User: The target is the PilT protein domain protein from Virgisporangium ochraceum.

Target sequence: MSVLVLDTSAIVAFTQGSVDVGEPIAEVRDSGGTILVPVVCVVEAARTVDAAMLHLLTEHPACELVPLTGNEWPMAATTTLMLGRLDLATSLMAAASRGGFVLTGEPLAYGALGEDVVISLGA

Starting nanobody, numbered sequentially along the chain: QVQLVESGGGLVQAGGSLRLSCAASGRTSSINGMGWFRQAPGKEREFVAAIQRLDDSTYYADSVKGRFTISRDNAKNTVYLQMNSLKPEDTAVYYCAAAEKFSRGIDRLEKYAYWGQGTQVTVSS

The predicted pose of the binder on its target:
């Protein structure tokens, strides 16, 4: 059972109609898996993407919004120090907690922490 | 900066079995899919089988379904091709290949960025 996390870059690519996002999403949905959408990544994407487009993703039944909860602050703080960005940190945390992969257009931003957990959208 | 090394090829009688291995080294965290292609003399390279990391989904050419099985060692970036019920038509150089992106069209050559040097499989009648 697949779990796929969409980080900020994947969310933006989704709203732009990217085939490289659409194909893994379709595979996960067709196999009965779950698409995780970290709320922090949605907030970051909303700085440049229309809310109407984001609602198409966040309201879809196959998608599960993942909040940053209060008890997660120590791990989020540590991971953000290592990565430099809270949105990337929440993506890794969601994948780790649910046993999934992070779909991303910026795989190098995850450094060593992304080893074996990120799936690239490509260059 | 991914290197692929195949092993396990050889000569076998029709009806026999072989197991091919492909070990990936280098920047293996960038690999999502691994697969096998084959090329007989004078023919174009053709898809045999692939497995992708996202969901361990497997894909097979129609000519090998039911006879060949692709699998992956979860602890290592190594894939195997178990070839049973071999036929003379299976004679070819078998190439391991690796793709960086997930694709539902993983049977297409252009999806693969990295290639091994190939291993010969010869099936005698």
């Amino acid at each position: 059972m697949s779990v796929l996390v969409l980080d900020t870059s994947a969310i933006v690519a989704f709203t732009q109609g990217s085939v490289d996002v659409g194909e893994p999403i379709a595979e996960v949905r067709d196999s009965g898996g779950t698409i995780l959408v970290p709320v922090v990544c949605v907030v970051e994407a909303a700085r440049t993407v229309d809310a109407a487009m984001l609602h198409l993703l966040t309201e879809h039944p196959a998608c599960e919004l993942v909040p940053l909860t209060g008890n997660e602050w120590p791990m989020a703080a540590t991971t953000t120090l290592m990565l430099g960005r809270l949105d990337l940190a929440t993506s890794l945390m969601a994948a780790a907690s649910r046993g999934g992969f992070v779909l991303t257009g910026e795989p190098l931003a995850y450094g060593a922490l992304g080893e074996d957990v990120v799936i690239s959208l490509g260059a | 900066q991914v290197q692929l090394v195949e092993s396990g090829g050889g000569l076998v009688q029709a009806g026999g079995s072989l197991r091919l291995s492909c070990a990936a080294s280098g920047r293996t965290s960038s690999i999502n899919g691994m697969g096998w292609f084959r090329q007989a003399p004078g023919k174009e390279r053709e898809f045999v089988a692939a497995i992708q990391r996202l969901d361990d989904s497997t894909y097979y050419a129609d000519s090998v379904k039911g006879r060949f099985t692709i699998s992956r060692d979860n602890a290592k970036n190594t894939v195997y091709l178990q070839m049973n019920s071999l036929k003379p038509e299976d004679t070819a150089v078998y190439y391991c290949a690796a793709a960086e992106k997930f694709s539902r069209g993983i049977d297409r050559l252009e999806k693969y960025a990295y290639w091994g040097q190939g291993t010969q499989v010869t099936v005698s009648s």

All structures and outcomes discussed here are computed predictions, unverified by measurement.

Is the variant with I31G and S57K a gain, a loss or neutral for binding?

Advisor: A predicted gain, and both changes carry forward. In CDR1, I31 has no steady contact, while G31 brushes the target's V118 and I119. In CDR2, K57 only grazes the target's E27, as serine did. Elsewhere, the binder's L54 gains packing against target F101, and its R104 against target E23. Glycine may let the loops settle closer, and lysine may suit the acidic surface, but neither effect is isolated.

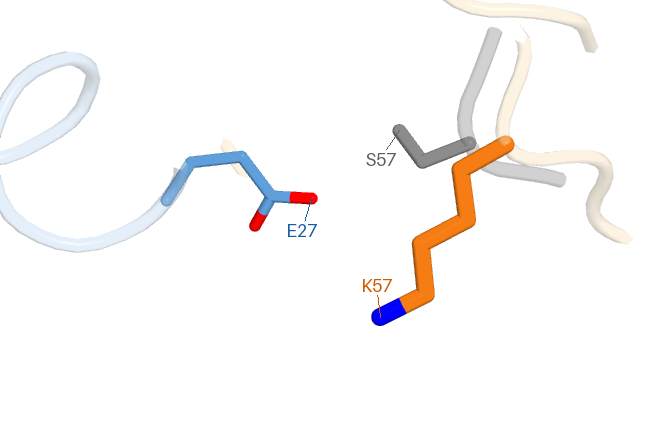
S57K beside target E27, with the old side chain gray, the new one orange and target residues blue. Only one of the repeated predictions is pictured each time, with dashes for its possible hydrogen bonds; the text goes by what most predictions agree on, which may be fewer bonds.

User: Do R53L, D55S, K101S and F102P bring stronger binding than the best design so far?

Advisor: No, predicted binding weakens greatly, and no reliable pose emerges. Beforehand, the binder's R53 rests on target F101, its K101 forms a salt bridge with target D20, and its F102 covers E23, P24 and E27 on a target helix. Replacing those side chains probably outweighs any relief from removing the binder's negative D55 near target E27.

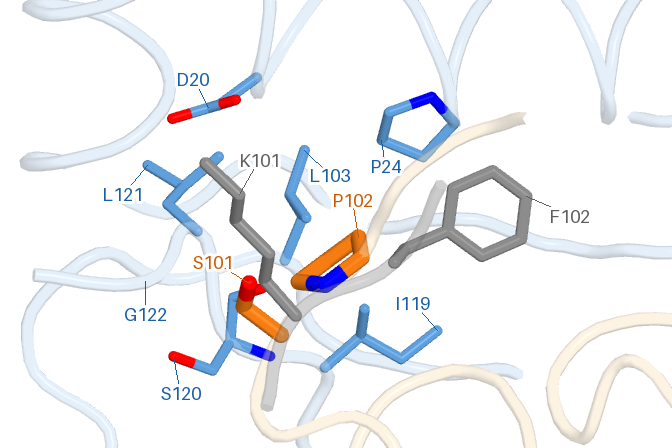
F102P and K101S laid onto the earlier pose, with target D20, P24 and I119 to G122.

User: Are G31H, N32Q, R53V and F102H tolerated without loss of affinity?

Advisor: No, much of the predicted affinity is lost, and the binder cannot be placed with confidence. Its G31 and N32 lie lightly against the target strand around I119, where larger residues may not fit. Valine also lacks the reach of R53, and histidine is more polar than the F102 ring. Any of these could contribute.

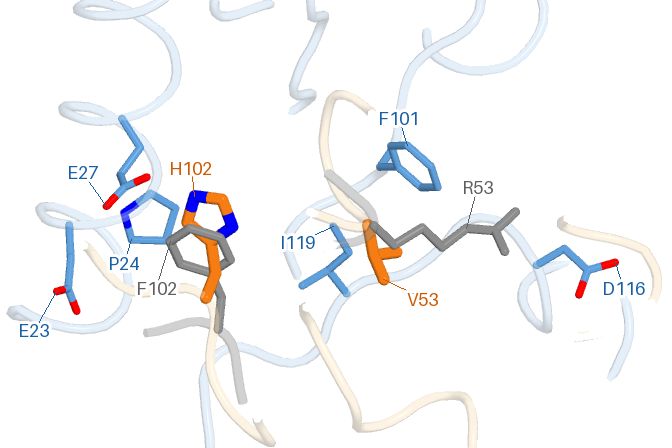
F102H and R53V with target E23, P24, E27, F101, D116 and I119.

User: Judge the variant with G31S and K57R: does binding drop?

Advisor: Yes, it is predicted to drop, and the binder adopts a different pose. Its residue 31 leaves target V118 and I119 to hydrogen bond with target E27. Its residue 57 travels the other way, forming a salt bridge with target D116 and a hydrogen bond to the V118 backbone. These new bonds apparently do not compensate for the rearrangement.

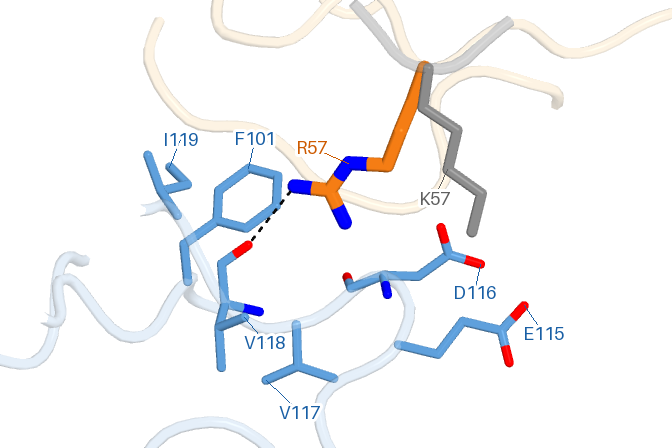
K57R with the old binder laid onto the new pose, near target F101 and E115 to I119.

User: What is the effect of G33A, Q52K, K57S and F102Y on binding?

Advisor: Positive, by prediction, and this becomes the best design so far. Where the binder's Q52 has no steady contact, K52 forms a salt bridge with target E27. Y102 keeps the ring's packing on the target helix and adds a hydrogen bond to E27, packing on I119 and a backbone hydrogen bond with S120. Both new side chains plausibly suit that glutamate, though the changes share the credit. Neither A33 nor the restored S57 makes steady contact. The binder's T28 also gains a hydrogen bond to target D116, while its K101 gives up the salt bridge with target D20.

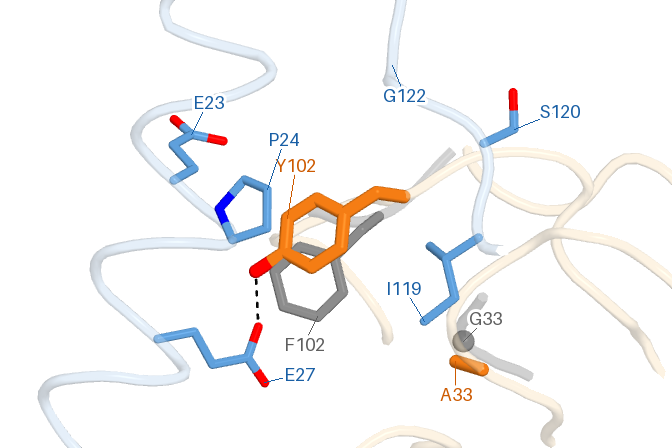
F102Y and G33A with target E23, P24, E27, I119, S120 and G122.

User: How would you label K52R with R53N: gain, loss or neutral?

Advisor: A large predicted loss, with no dependable pose. The binder's K52 pairs with target E27, and its R53 lies on target F101 while hydrogen bonding to the backbone of D116 and V118. Asparagine is probably too short to do that, and arginine at 52 keeps the charge but alters the shape. Either could be responsible.

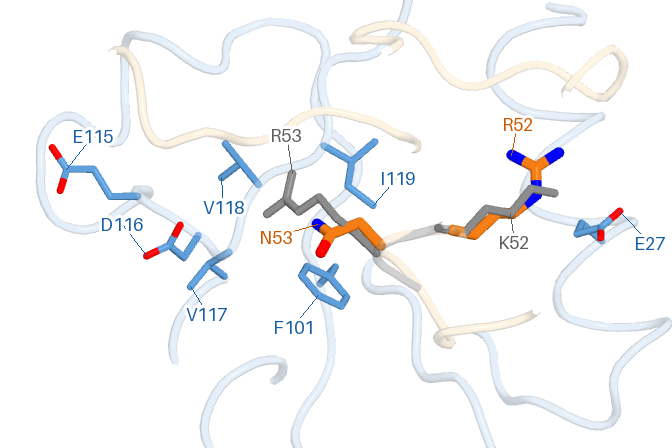
R53N and K52R with target E27, F101 and E115 to I119.

User: Do S30T, G31L, D55L and Y102F strengthen binding?

Advisor: No, modelled binding is far weaker and the placement is uncertain. The binder's S30 pairs backbone to backbone with target S120, and its G31 skims target I119, so added bulk may disturb that close approach. Phenylalanine lacks the hydroxyl that Y102 can offer target E27, while the replaced D55 has only faint contact with target S2 and S31.

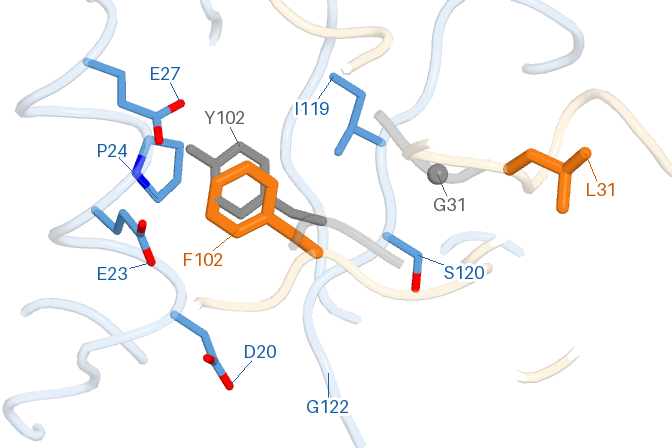
Y102F and G31L with target residues including E23, P24, E27, I119 and S120.

User: Can the binder take R27Q and Y102F without losing affinity?

Advisor: No, predicted affinity falls. F102 retains the packing and the backbone bond with target S120, but loses the hydrogen bond to target E27. The binder's R27 rests against target E115, whereas Q27 finds no steady partner. This suggests that the tyrosine hydroxyl, the arginine or both are useful.

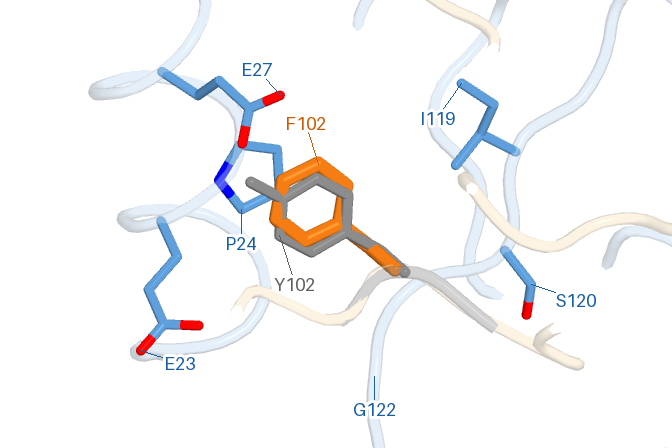
Y102F with target E23, P24, E27, I119, S120 and G122.

User: Does binding drop with T28I, S30Q, R53W and R104D?

Advisor: Yes, it drops steeply in the prediction, leaving no trustworthy pose. The binder's T28, S30 and R53 all hydrogen bond to the target stretch from D116 to S120, and the replacements alter their size or polarity. R104D also puts a negative charge where arginine lay against target E23. Each is a plausible cost.

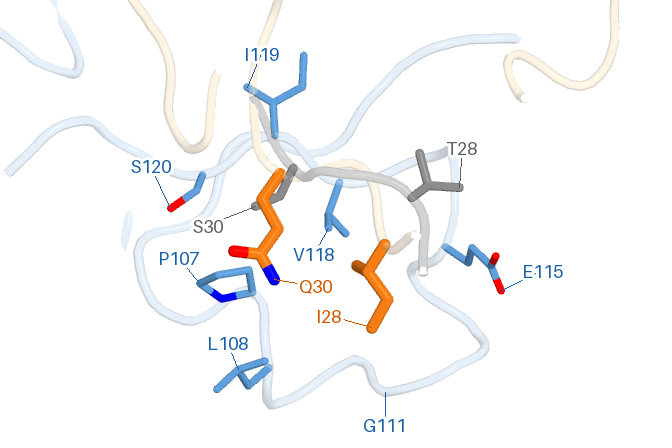
S30Q and T28I with target residues including E115, V118, I119 and S120.

User: What effect do D55S and R104K have on binding?

Advisor: A positive one in the model, so both are kept. The binder's D55 only grazes target S2 and S31, whereas S55 packs against target E27 and hydrogen bonds to it. A neutral hydroxyl probably approaches that glutamate more easily than another acid can. K104 keeps arginine's contact with target E23. The binder's L54 gains packing on target P24 and E27 and a backbone hydrogen bond to S2, although its Y102 loses packing on E27.

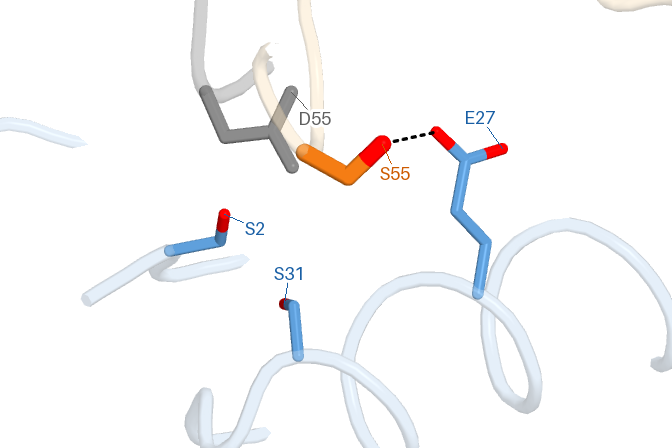
D55S with target S2, E27 and S31.

User: Gain, loss or neutral for S30A with L54V?

Advisor: A large computed loss, without a convincing pose. The binder's L54 reaches target P24, E27, V28, F101 and I119, a mostly hydrophobic patch spanning helix and strands that the shorter valine may fail to fill. The binder's S30 sits against target V118 and bonds to the S120 backbone. Alanine could in principle keep that bond, but losing the hydroxyl may matter too.

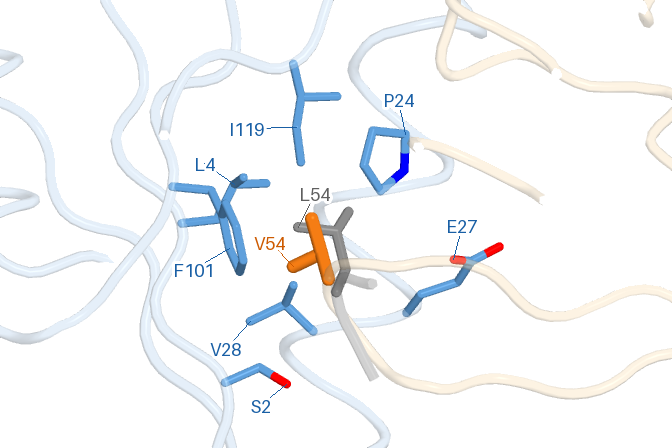
L54V with target S2, L4, P24, E27, V28, F101 and I119.

User: Do R53W and Y102P bind more strongly than the best design so far?

Advisor: No, expected binding weakens sharply and no clear pose remains. The binder's Y102 links the target helix to the strand at I119 and S120, and proline has no aromatic ring, hydroxyl or backbone NH for that job. Tryptophan at 53 may also be unable to match arginine's packing on target F101 and I119 and its bond to the D116 backbone.

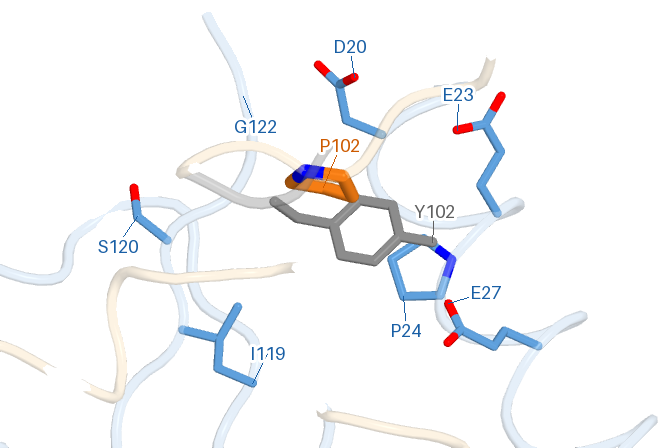
Y102P with target residues including E23, P24, E27, I119 and S120.

User: Are G31E and Y102K tolerated?

Advisor: No, predicted affinity falls a long way, and the binding position is unresolved. Although the target helix is acidic, lysine probably cannot reproduce tyrosine's broad contact with target P24 and I119. Glutamate meanwhile adds bulk and charge where the binder's G31 just meets target I119, so the cause cannot be narrowed to one change.

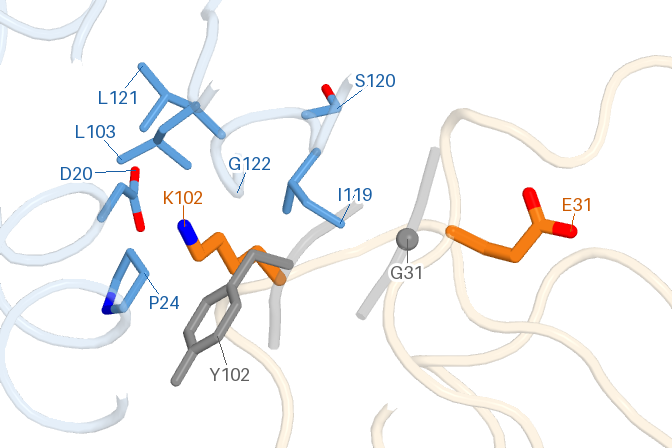
Y102K and G31E laid onto the earlier pose, with target D20, P24 and I119 to G122.

User: Judge S30I with Y102F: does binding fall?

Advisor: Yes, modelled binding falls heavily, with no credible pose. Phenylalanine again removes a hydrogen bond donor for target E27, and isoleucine may crowd the spot where the binder's S30 meets target V118 and S120. Y102F still gave a pose alongside R27Q, which points toward S30I as an added burden, though that comparison uses an earlier design.

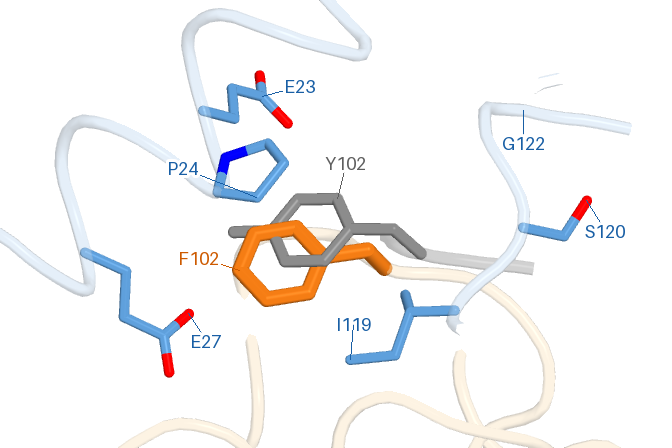
Y102F beside target E23, P24, E27, I119, S120 and G122.

User: How do R27F and K104Y affect binding?

Advisor: Negatively, and by a large predicted margin. The binder's F27 hardly reaches target E115, where arginine packed, while Y104 still lies against target E23. The binder's T28 loses its hold on target D116, and its S30 loses the backbone bond with target S120. Removing two positive charges beside glutamates may weaken attraction and loosen CDR1.

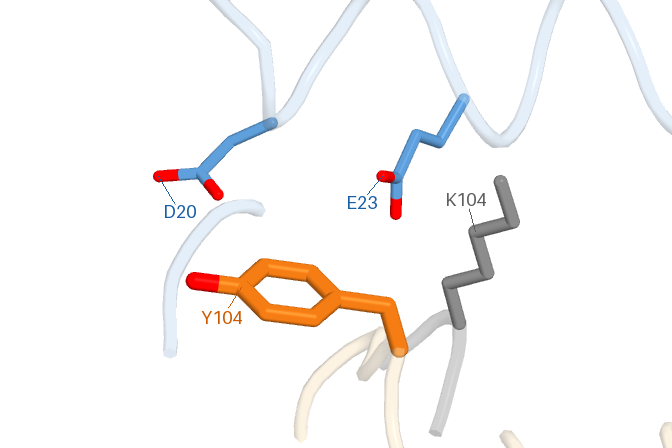
K104Y with target D20 and E23.

User: Is the variant with L54I, S55D, K104R and K111S a gain, a loss or neutral?

Advisor: A predicted loss. I54 touches only target S2 and I119, giving up leucine's packing on P24, E27, V28 and F101. D55 loses serine's hydrogen bond to target E27, and the binder's Y102 stops packing on target E23. R104 gains a salt bridge with E23, apparently too little to compensate. Binder position 111 has no steady contact either way.

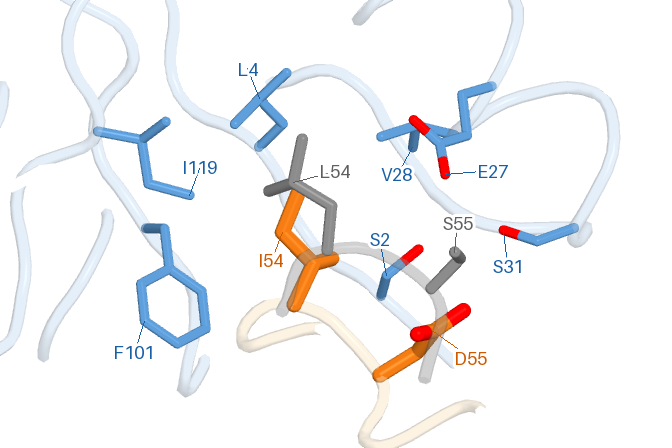
L54I and S55D with target S2, L4, E27, V28, S31, F101 and I119.

User: Which design is best overall?

Advisor: The one carrying I31G, G33A, Q52K, D55S, F102Y and R104K, with position 57 back to serine. It is predicted to bind far better than the starting nanobody, with moderate confidence in the interface.

Its sequence: QVQLVESGGGLVQAGGSLRLSCAASGRTSSGNAMGWFRQAPGKEREFVAAIKRLSDSTYYADSVKGRFTISRDNAKNTVYLQMNSLKPEDTAVYYCAAAEKYSKGIDRLEKYAYWGQGTQVTVSS

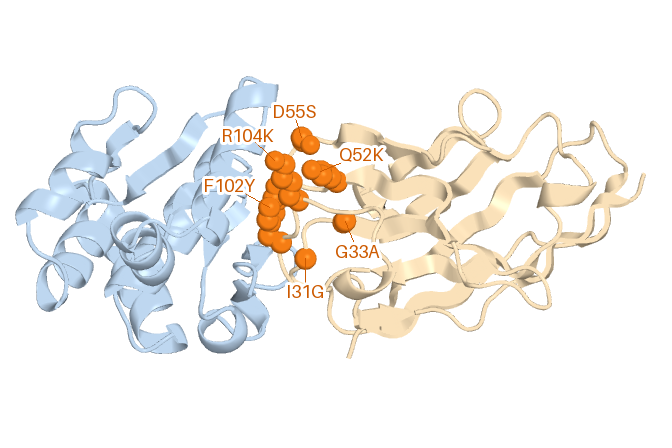
The whole final complex, with the target pale blue, the binder pale orange and side chains that differ from the start as orange spheres.

User: What does this target want from a binder?

Advisor: The predictions favor hydrogen bond donors and positive charge around the target's E27, supplied by the binder's N32, K52, S55 and Y102. Beside them, they favor leucine at binder position 54 for the hydrophobic patch, arginine at 53 to reach target F101 and the D116 backbone, and tyrosine at 102 to span helix and strand.

In CDR1, small residues at 28, 30 and 31 appear to allow a close fit along target D116 to S120. At the edges, the favored design places its basic R27 by target E115, K104 by target E23, and K101 against target S120 and G122.

Every variant combines changes, so these individual preferences are inferences. Taken together, the predictions disfavor bulk at binder positions 30 and 31, valine or isoleucine at 54, acids at 55 or 104, and replacing R53 or Y102.